A tryptophan near the N-terminus stands out in the site that a nanobody is modelled to occupy on Csx3, a CRISPR-associated protein from the TACK group of archaea. Around its broad indole ring lie loops, strand residues and a short helix followed by a lysine. All structures and binding outcomes here come from computation, not measurement.

The target: MGWNVKFQRFFFPQYTVIYFELGGTITPHILQLVKPPKADGKRGVIISGRGPIWLHSFLAHHYHYCKWVAHHDPRLGAVVVQSHSPDREVGEIIPFDLPKELLED

The starting nanobody: EVQLVESGGGLVQPGGSLRLSCAASGGTISDDLMGWFRQAPGKEREFVAAIDGSDGKTAYADSVKGRFTISADNSKNTAYLQMNSLKPEDTAVYYCAKDNGNLDGDWGQGTLVTVSS

Computed backbone of the complex, before any changes:
């Protein structure tokens, strides 16, 4: 079962959120077929989802064109891991929580 | 609801060929990922191949690359797995799967492939 990546994209004034879900363990071979949603290169992007390290790395690399890239840590917030902008520094924690009512079942 | 029916399984000698079919009903395959998985006795289900019905891009497990070919015929709403140069290690129940936008996906009942002398 669990062989697909389901994406949802949310636009906020300051950033795009790319949320993903997995139905189970996925094979790395699927990376050849994954089509992450477009984000706005003039804004930062927050990547949110539970998945393997290599999927998170793939997504962060994919969105390198964005102003900055952050990973959502449920305990800390959005942690900036890459930035092309003086507005955000690598290691900065942006307060963030994704409201569950926005997520599709 | 999409239903997937596999066919084409059977007994084949090592080095032989077999073509599996997966006929879909209750939904189209042209927009989504279609895939083949297999499960040998005592093993976990493993990925074999996938095709994106929208653009024809494919992915294969390392163990089958160069020997198996996944394809789709959107006009027949059917996906195929051409299996060449079969080995005893390919013996398994083969399952067709479709990404349905949900976490569960759609799965067929499976077709048995036995590669034996």
């Amino acid at each position: 079962m669990g062989w697909n990546v389901k994406f949802q994209r949310f636009f906020f004034p300051q950033y795009t959120v790319i949320y993903f879900e997995l139905g189970g363990t996925i094979t790395p071979h699927i990376l050849q077929l994954v089509k992450p949603p477009k984000a706005d290169g003039k804004r930062g992007v927050i990547i949110s989802g539970r998945g393997p390290i290599w999927l998170h790395s793939f997504l962060a690399h994919h969105y390198h064109y964005c102003k900055w890239v952050a990973h959502h840590d449920p305990r800390l917030g959005a942690v900036v891991v890459q930035s092309h902008s003086p507005d955000r520094e690598v290691g900065e924690i942006i307060p963030f929580d994704l409201p569950k009512e926005l997520l599709e079942d | 609801e999409v239903q997937l029916v596999e066919s084409g399984g059977g007994l084949v000698q090592p080095g032989g060929s077999l073509r599996l079919s997966c006929a879909a009903s209750g939904g189209t395959i042209s927009d989504d990922l279609m895939g083949w998985f297999r499960q040998a006795p005592g093993k976990e289900r493993e990925f074999v191949a996938a095709i994106d019905g929208s653009d024809g891009k494919t992915a294969y497990a390392d163990s089958v690359k160069g020997r198996f070919t996944i394809s789709a015929d959107n006009s027949k709403n059917t996906a195929y797995l051409q299996m060449n140069s079969l080995k005893p290690e390919d013996t398994a129940v083969y399952y067709c799967a479709k990404d349905n936008g949900n976490l569960d996906g759609d799965w067929g009942q499976g077709t048995l492939v036995t590669v034996s002398s």

Numbering is sequential along each chain and follows no antibody scheme. Initially, binder L33, F37, A97, D99 and W107 surround the tryptophan, target W3. Binder F47 and A59 meet the helix, while D52, S54 and D55 engage target K35.

The variant D52N/N102L brings a large predicted loss in complex formation. Binder D52, in CDR2, forms a salt bridge with target K35, while N102, in CDR3, grazes target N4 and K6. The variant cannot be placed reliably on the target. Neutralizing the aspartate is a plausible cause, though the leucine may share the blame.

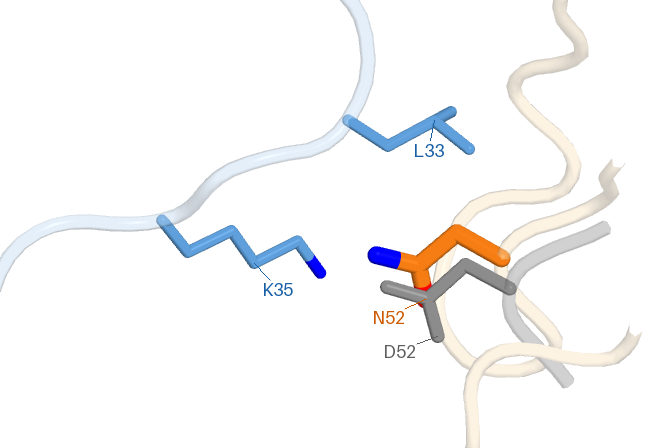
D52N beside target L33 and K35, with the old side chain gray, the new one orange and target residues blue. The close-ups each come from a single predicted structure, whose polar contacts are dashed; the text goes by what most predictions agree on, which may be fewer bonds.

For T58I/G101L/D104S, the predicted outcome is a severe loss of affinity. T58 in CDR2 lightly touches target Q32 and L33, and G101 and D104 in CDR3 brush target K6 and M1, respectively. No convincing complex emerges after mutation, and such faint contacts do not reveal why.

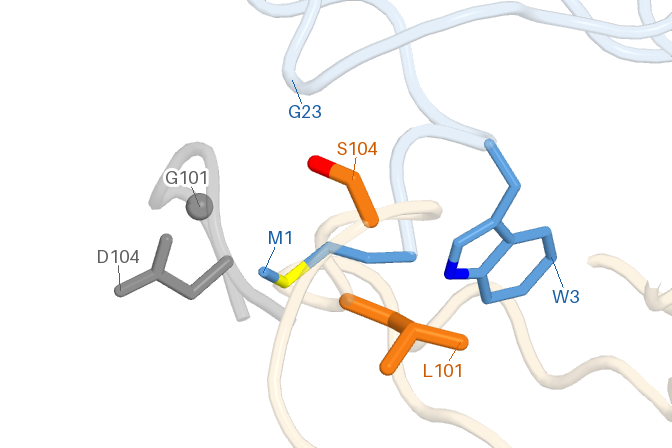
G101L/D104S laid onto the earlier pose, with target M1, W3 and G23.

In the K57M/N102R variant, computed recognition is about equal to that of the running best. CDR2 position 57 stays at the rim, skimming target L33 and now Q32, while R102 finds no lasting partner. Neither side chain appears to add much, and the starting design is kept.

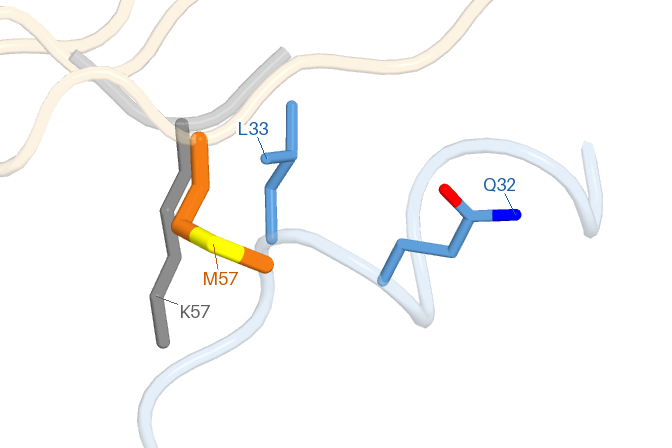
K57M beside target Q32 and L33.

Modelling suggests that upon S54D/N102F/L103M the binder loses much of its affinity. Beforehand, binder S54 hydrogen-bonds to target K35, N102 is peripheral, and L103 rests against target E21, L22 and G23. Afterwards the binding geometry is uncertain, and the effect of the extra CDR2 charge cannot be separated from that of the CDR3 mutations.

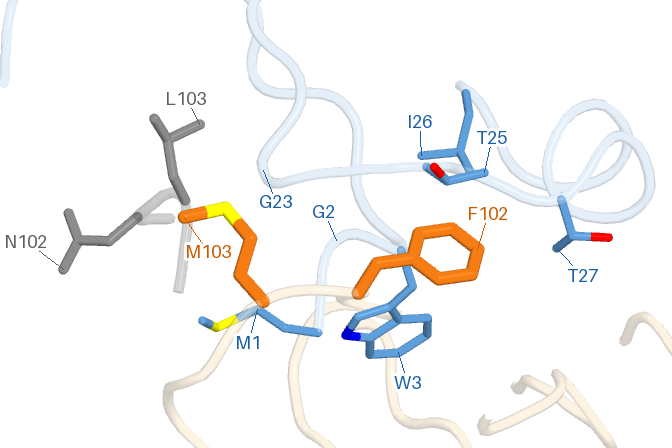
N102F/L103M laid onto the earlier pose, with target residues including W3, G23 and T27.

Under G35R, predicted affinity falls steeply. This CDR1 glycine lies just within reach of target W3, and with arginine there is no dependable pose. The likely reason is that a long, charged side chain intrudes on space the indole needs.

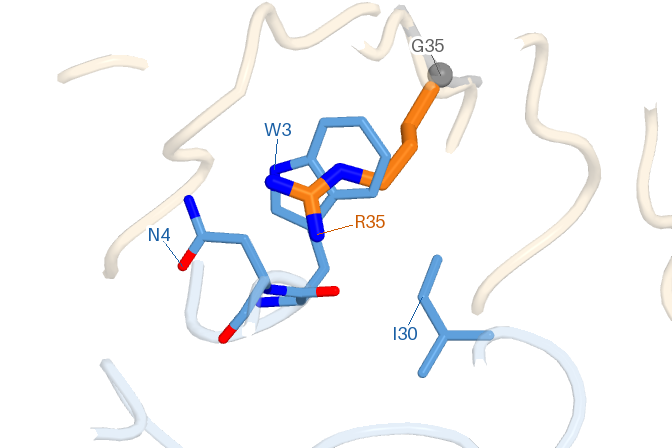
G35R laid onto the earlier pose, with target W3, N4 and I30.

The D55E/G101W variant is expected to bind far worse. It lengthens a CDR2 acid paired with target K35 and puts a bulky ring where glycine grazes target K6. No trustworthy complex results, perhaps through a misplaced charge or a crowded CDR3.

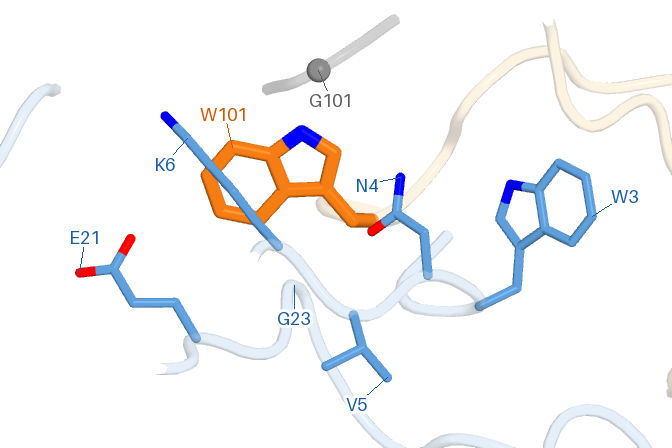
G101W laid onto the earlier pose, with target W3 to K6, E21 and G23.

The modelled consequence of G53V is a gain in complex formation. Neither residue at this CDR2 position keeps contact with the target, and neighbouring S54 loses its hydrogen bond to target K35, so the contacts do not explain the gain. Valine may restrict the loop's flexibility. The variant becomes the running best.

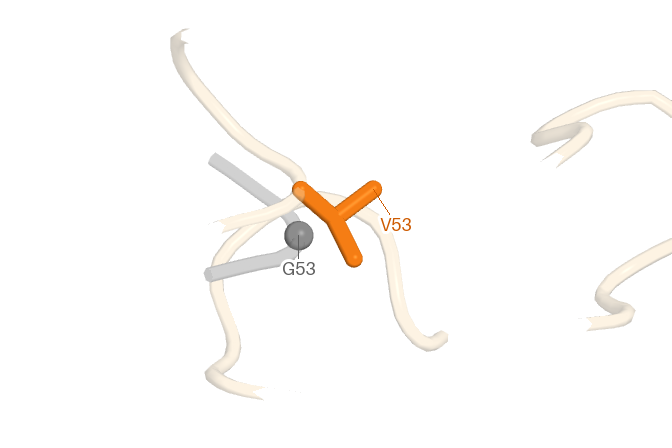
G53V, with no target residue close enough to be drawn.

For N102G/D104T/G105S, the prediction is a gain of affinity. In the running best, none of these CDR3 positions touches the target steadily. Now S105 hydrogen-bonds to target W3 and the backbone of M1, G102 skims target N4 to K6 and G23, and T104 brushes target M1 and G2, although binder L103 leaves target G23. The new hydrogen bonds offer an attractive explanation, but no mutation is tested alone. All three are carried forward.

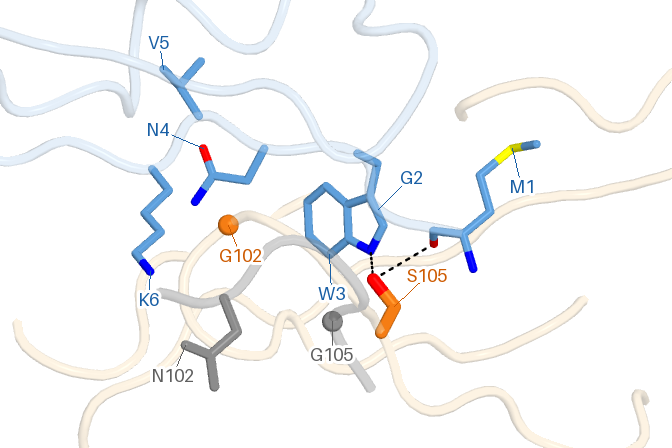
N102G/G105S along target M1 to K6.

In the L103Y variant, predicted recognition is poorer than in the running best. The CDR3 leucine lies against target K6 and E21 and shares a main-chain hydrogen bond with target G2. Tyrosine keeps both side-chain contacts and reaches target G23, but lacks that bond. Fitting the larger ring may shift the backbone, and leucine stays.

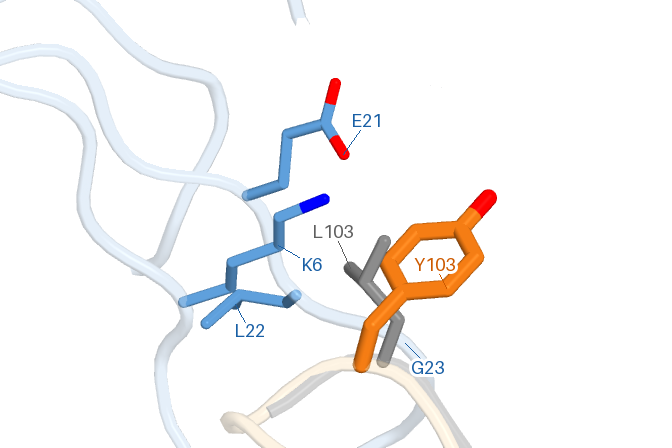
L103Y beside target K6, E21, L22 and G23.

Modelling indicates that upon S105L the binder loses a great deal of affinity. Leucine presses against target W3 and N4 but forfeits serine's hydrogen bonds to M1 and W3. Binder D99 also loses its packing against W3 and N4, and L103 its bond to target G2. New contacts from binder F37, F47 and G102 apparently fail to compensate, suggesting that this spot suits a small polar group.

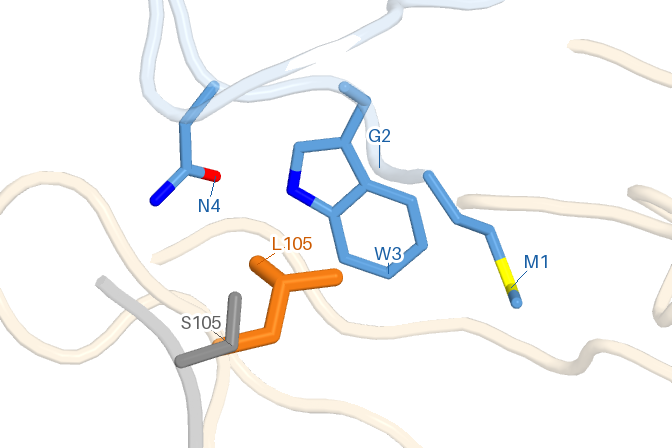
S105L beside target M1 to N4.

Under S54R/A59V/T104V, computed affinity goes down. In CDR2, V59 extends alanine's contact with target L33 to H29 and Q32, while in CDR3, V104 remains marginal. Binder K57 and S105 each gain a hydrogen bond to the target backbone. However, R54 brings a positive charge close to target K35, and repulsion may outweigh these additions.

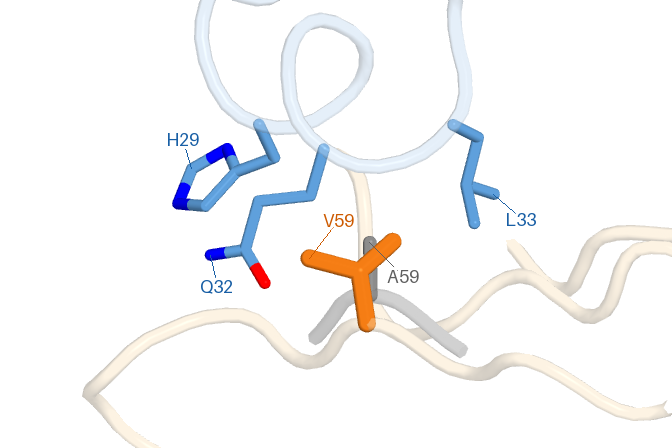
A59V beside target H29, Q32 and L33.

The A50I variant is predicted to bind far worse. Alanine at this CDR2 position sits against target W3. Isoleucine touches both W3 and target L33, but binder L33 and A59 lose their hold on that leucine, and binder W107 loses a hydrogen bond to the target M1 backbone. The added bulk seems to wedge the surfaces apart.

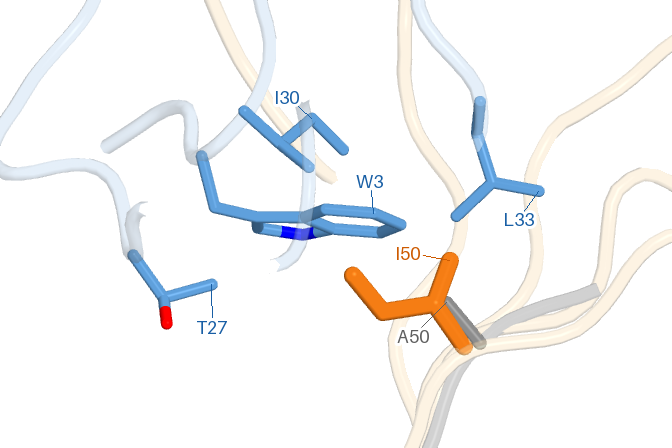
A50I among target W3, T27, I30 and L33.

K57Y/T58I causes a large computed loss in complex formation. The original CDR2 residues only skirt the target helix around Q32 and L33, and the variant has no well-defined placement. T58I is shared with an earlier heavy loss, which casts suspicion on it without isolating it.

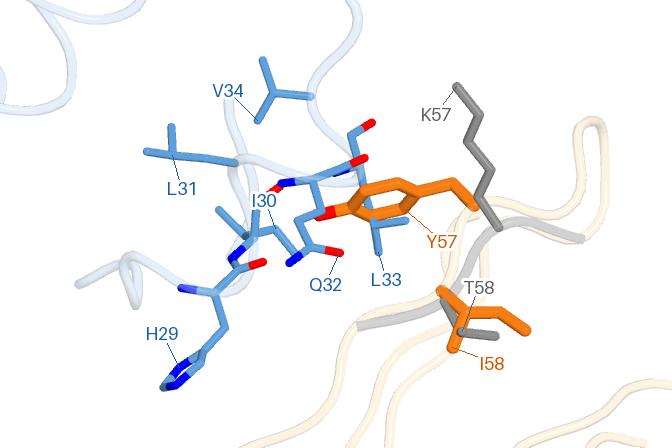
K57Y/T58I laid onto the earlier pose, with target H29 to V34.

For S30E/G101F, the expected outcome is a sharp loss of affinity. CDR1 position 30 has no stable target contact before or after. F101 lies against target K35, whereas glycine grazed K6, and binder S54 regains its bond to K35. Meanwhile binder D99 loses its hydrogen bond to target N4, and L103 its contacts with target G2 and E21. The ring may draw CDR3 out of position.

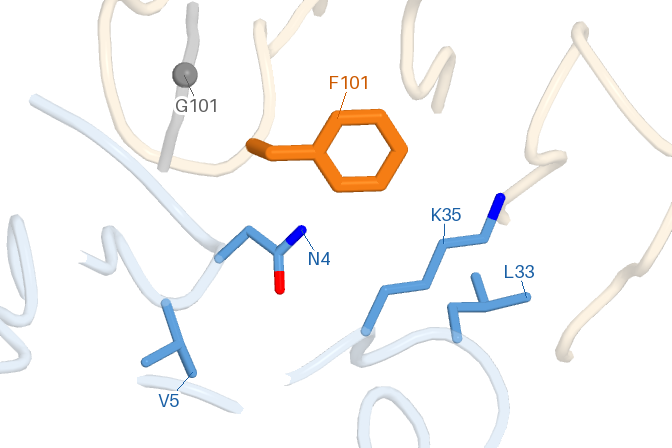
G101F with the old binder laid onto the new pose, beside target N4, V5, L33 and K35.

In the S54L/A97Y variant, modelled recognition is much poorer than in the running best. S54 only brushes target K35, but A97, at the base of CDR3, directly adjoins target W3. No credible complex is found. Tyrosine plausibly takes the indole's space, though S54L may contribute.

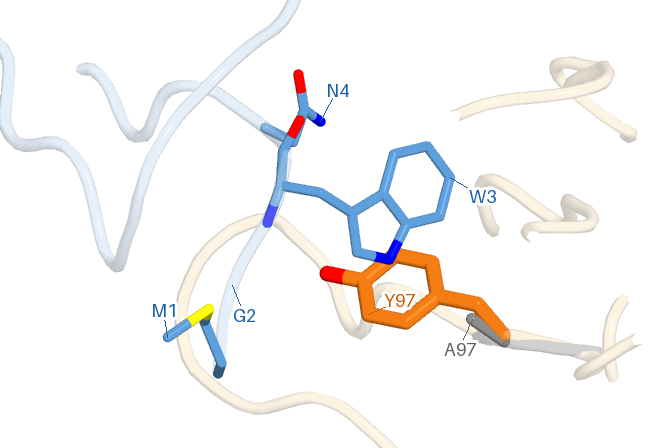
A97Y laid onto the earlier pose, with target M1 to N4.

Modelling suggests that upon G35N/D52E the binder loses affinity heavily. One mutation adds a side chain beside target W3, and the other lengthens an acid bridged to target K35. Either could explain the lack of a reliable pose, and crowding at position 35 would agree with G35R.

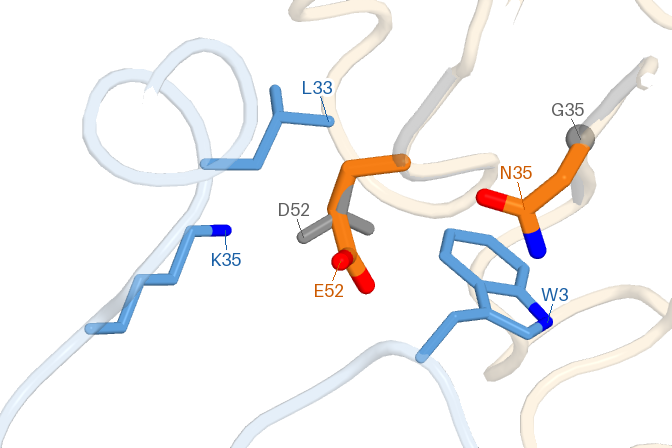
G35N/D52E laid onto the earlier pose, with target W3, L33 and K35.

Under D31N/S54Q, predicted affinity goes up. CDR1 position 31 has no persistent target partner in either form, and Q54 gives up serine's faint touch on target K35. Direct contacts do not account for the result, which might reflect the removed negative charge or altered loop preferences. Both mutations join the running best.

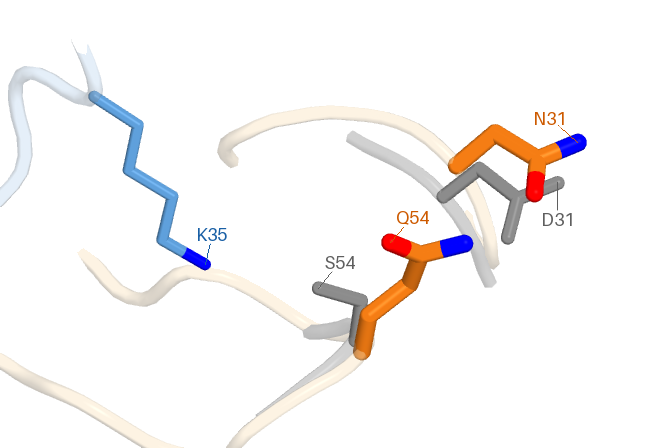
D31N/S54Q with target K35.

The L103N variant is expected to bind far more weakly. Asparagine stays against target K6 but exchanges leucine's packing with target E21 for a hydrogen bond. Binder S105 and W107 gain contacts with target M1, while W107 loses its contact with W3. Leucine's nonpolar cover over the stems of K6 and E21 appears to be worth more than an added polar bond, and it is retained.

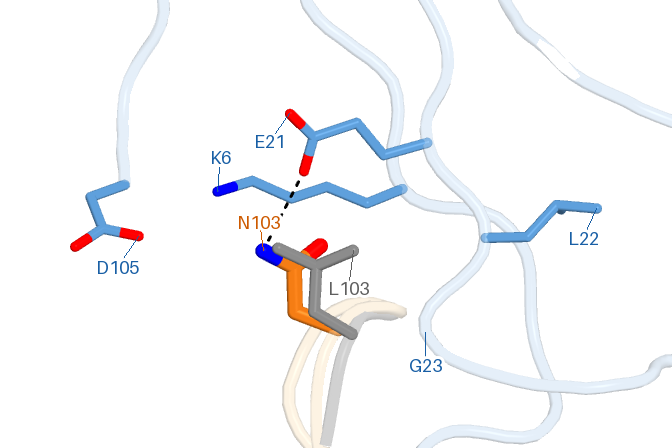
L103N with target residues including K6, E21, L22 and G23.

The best design overall carries D31N/G53V/S54Q/N102G/D104T/G105S. It is predicted to bind far better than the start, with a confidently modelled interface.

Its sequence: EVQLVESGGGLVQPGGSLRLSCAASGGTISNDLMGWFRQAPGKEREFVAAIDVQDGKTAYADSVKGRFTISADNSKNTAYLQMNSLKPEDTAVYYCAKDNGGLTSDWGQGTLVTVSS

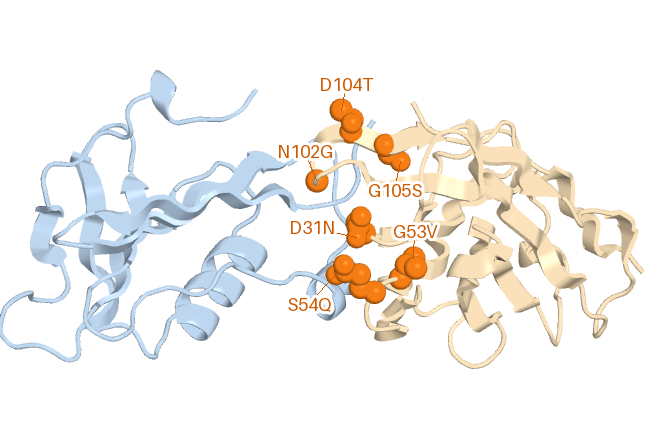
The whole final complex, with the target pale blue, the binder pale orange and side chains that differ from the start as orange spheres.

The predictions favor a binder that encloses target W3 while leaving it room. Binder L33, F37, D99 and W107 supply the walls, with small residues at G35, A50 and A97. Hydrogen bonds from S105 to target W3, D99 to target N4 and W107 to the target M1 backbone secure the edge. Nearby, target K6 and E21 prefer leucine at binder position 103 to tyrosine or asparagine. Binder F47, A59 and L33 give the target helix a nonpolar surface, D62 hydrogen-bonds to target H29, and the short acids D52 and D55 pair with target K35. Valine at binder position 53 helps without steady contact.

The clearest things to avoid are bulk at binder positions 35, 50 and 105. Combined mutations also caution against large residues at 97 and 101, changes to the two acids, and positive charge near target K35. In these models, a new contact seldom pays when it displaces those already holding the tryptophan and its neighbours.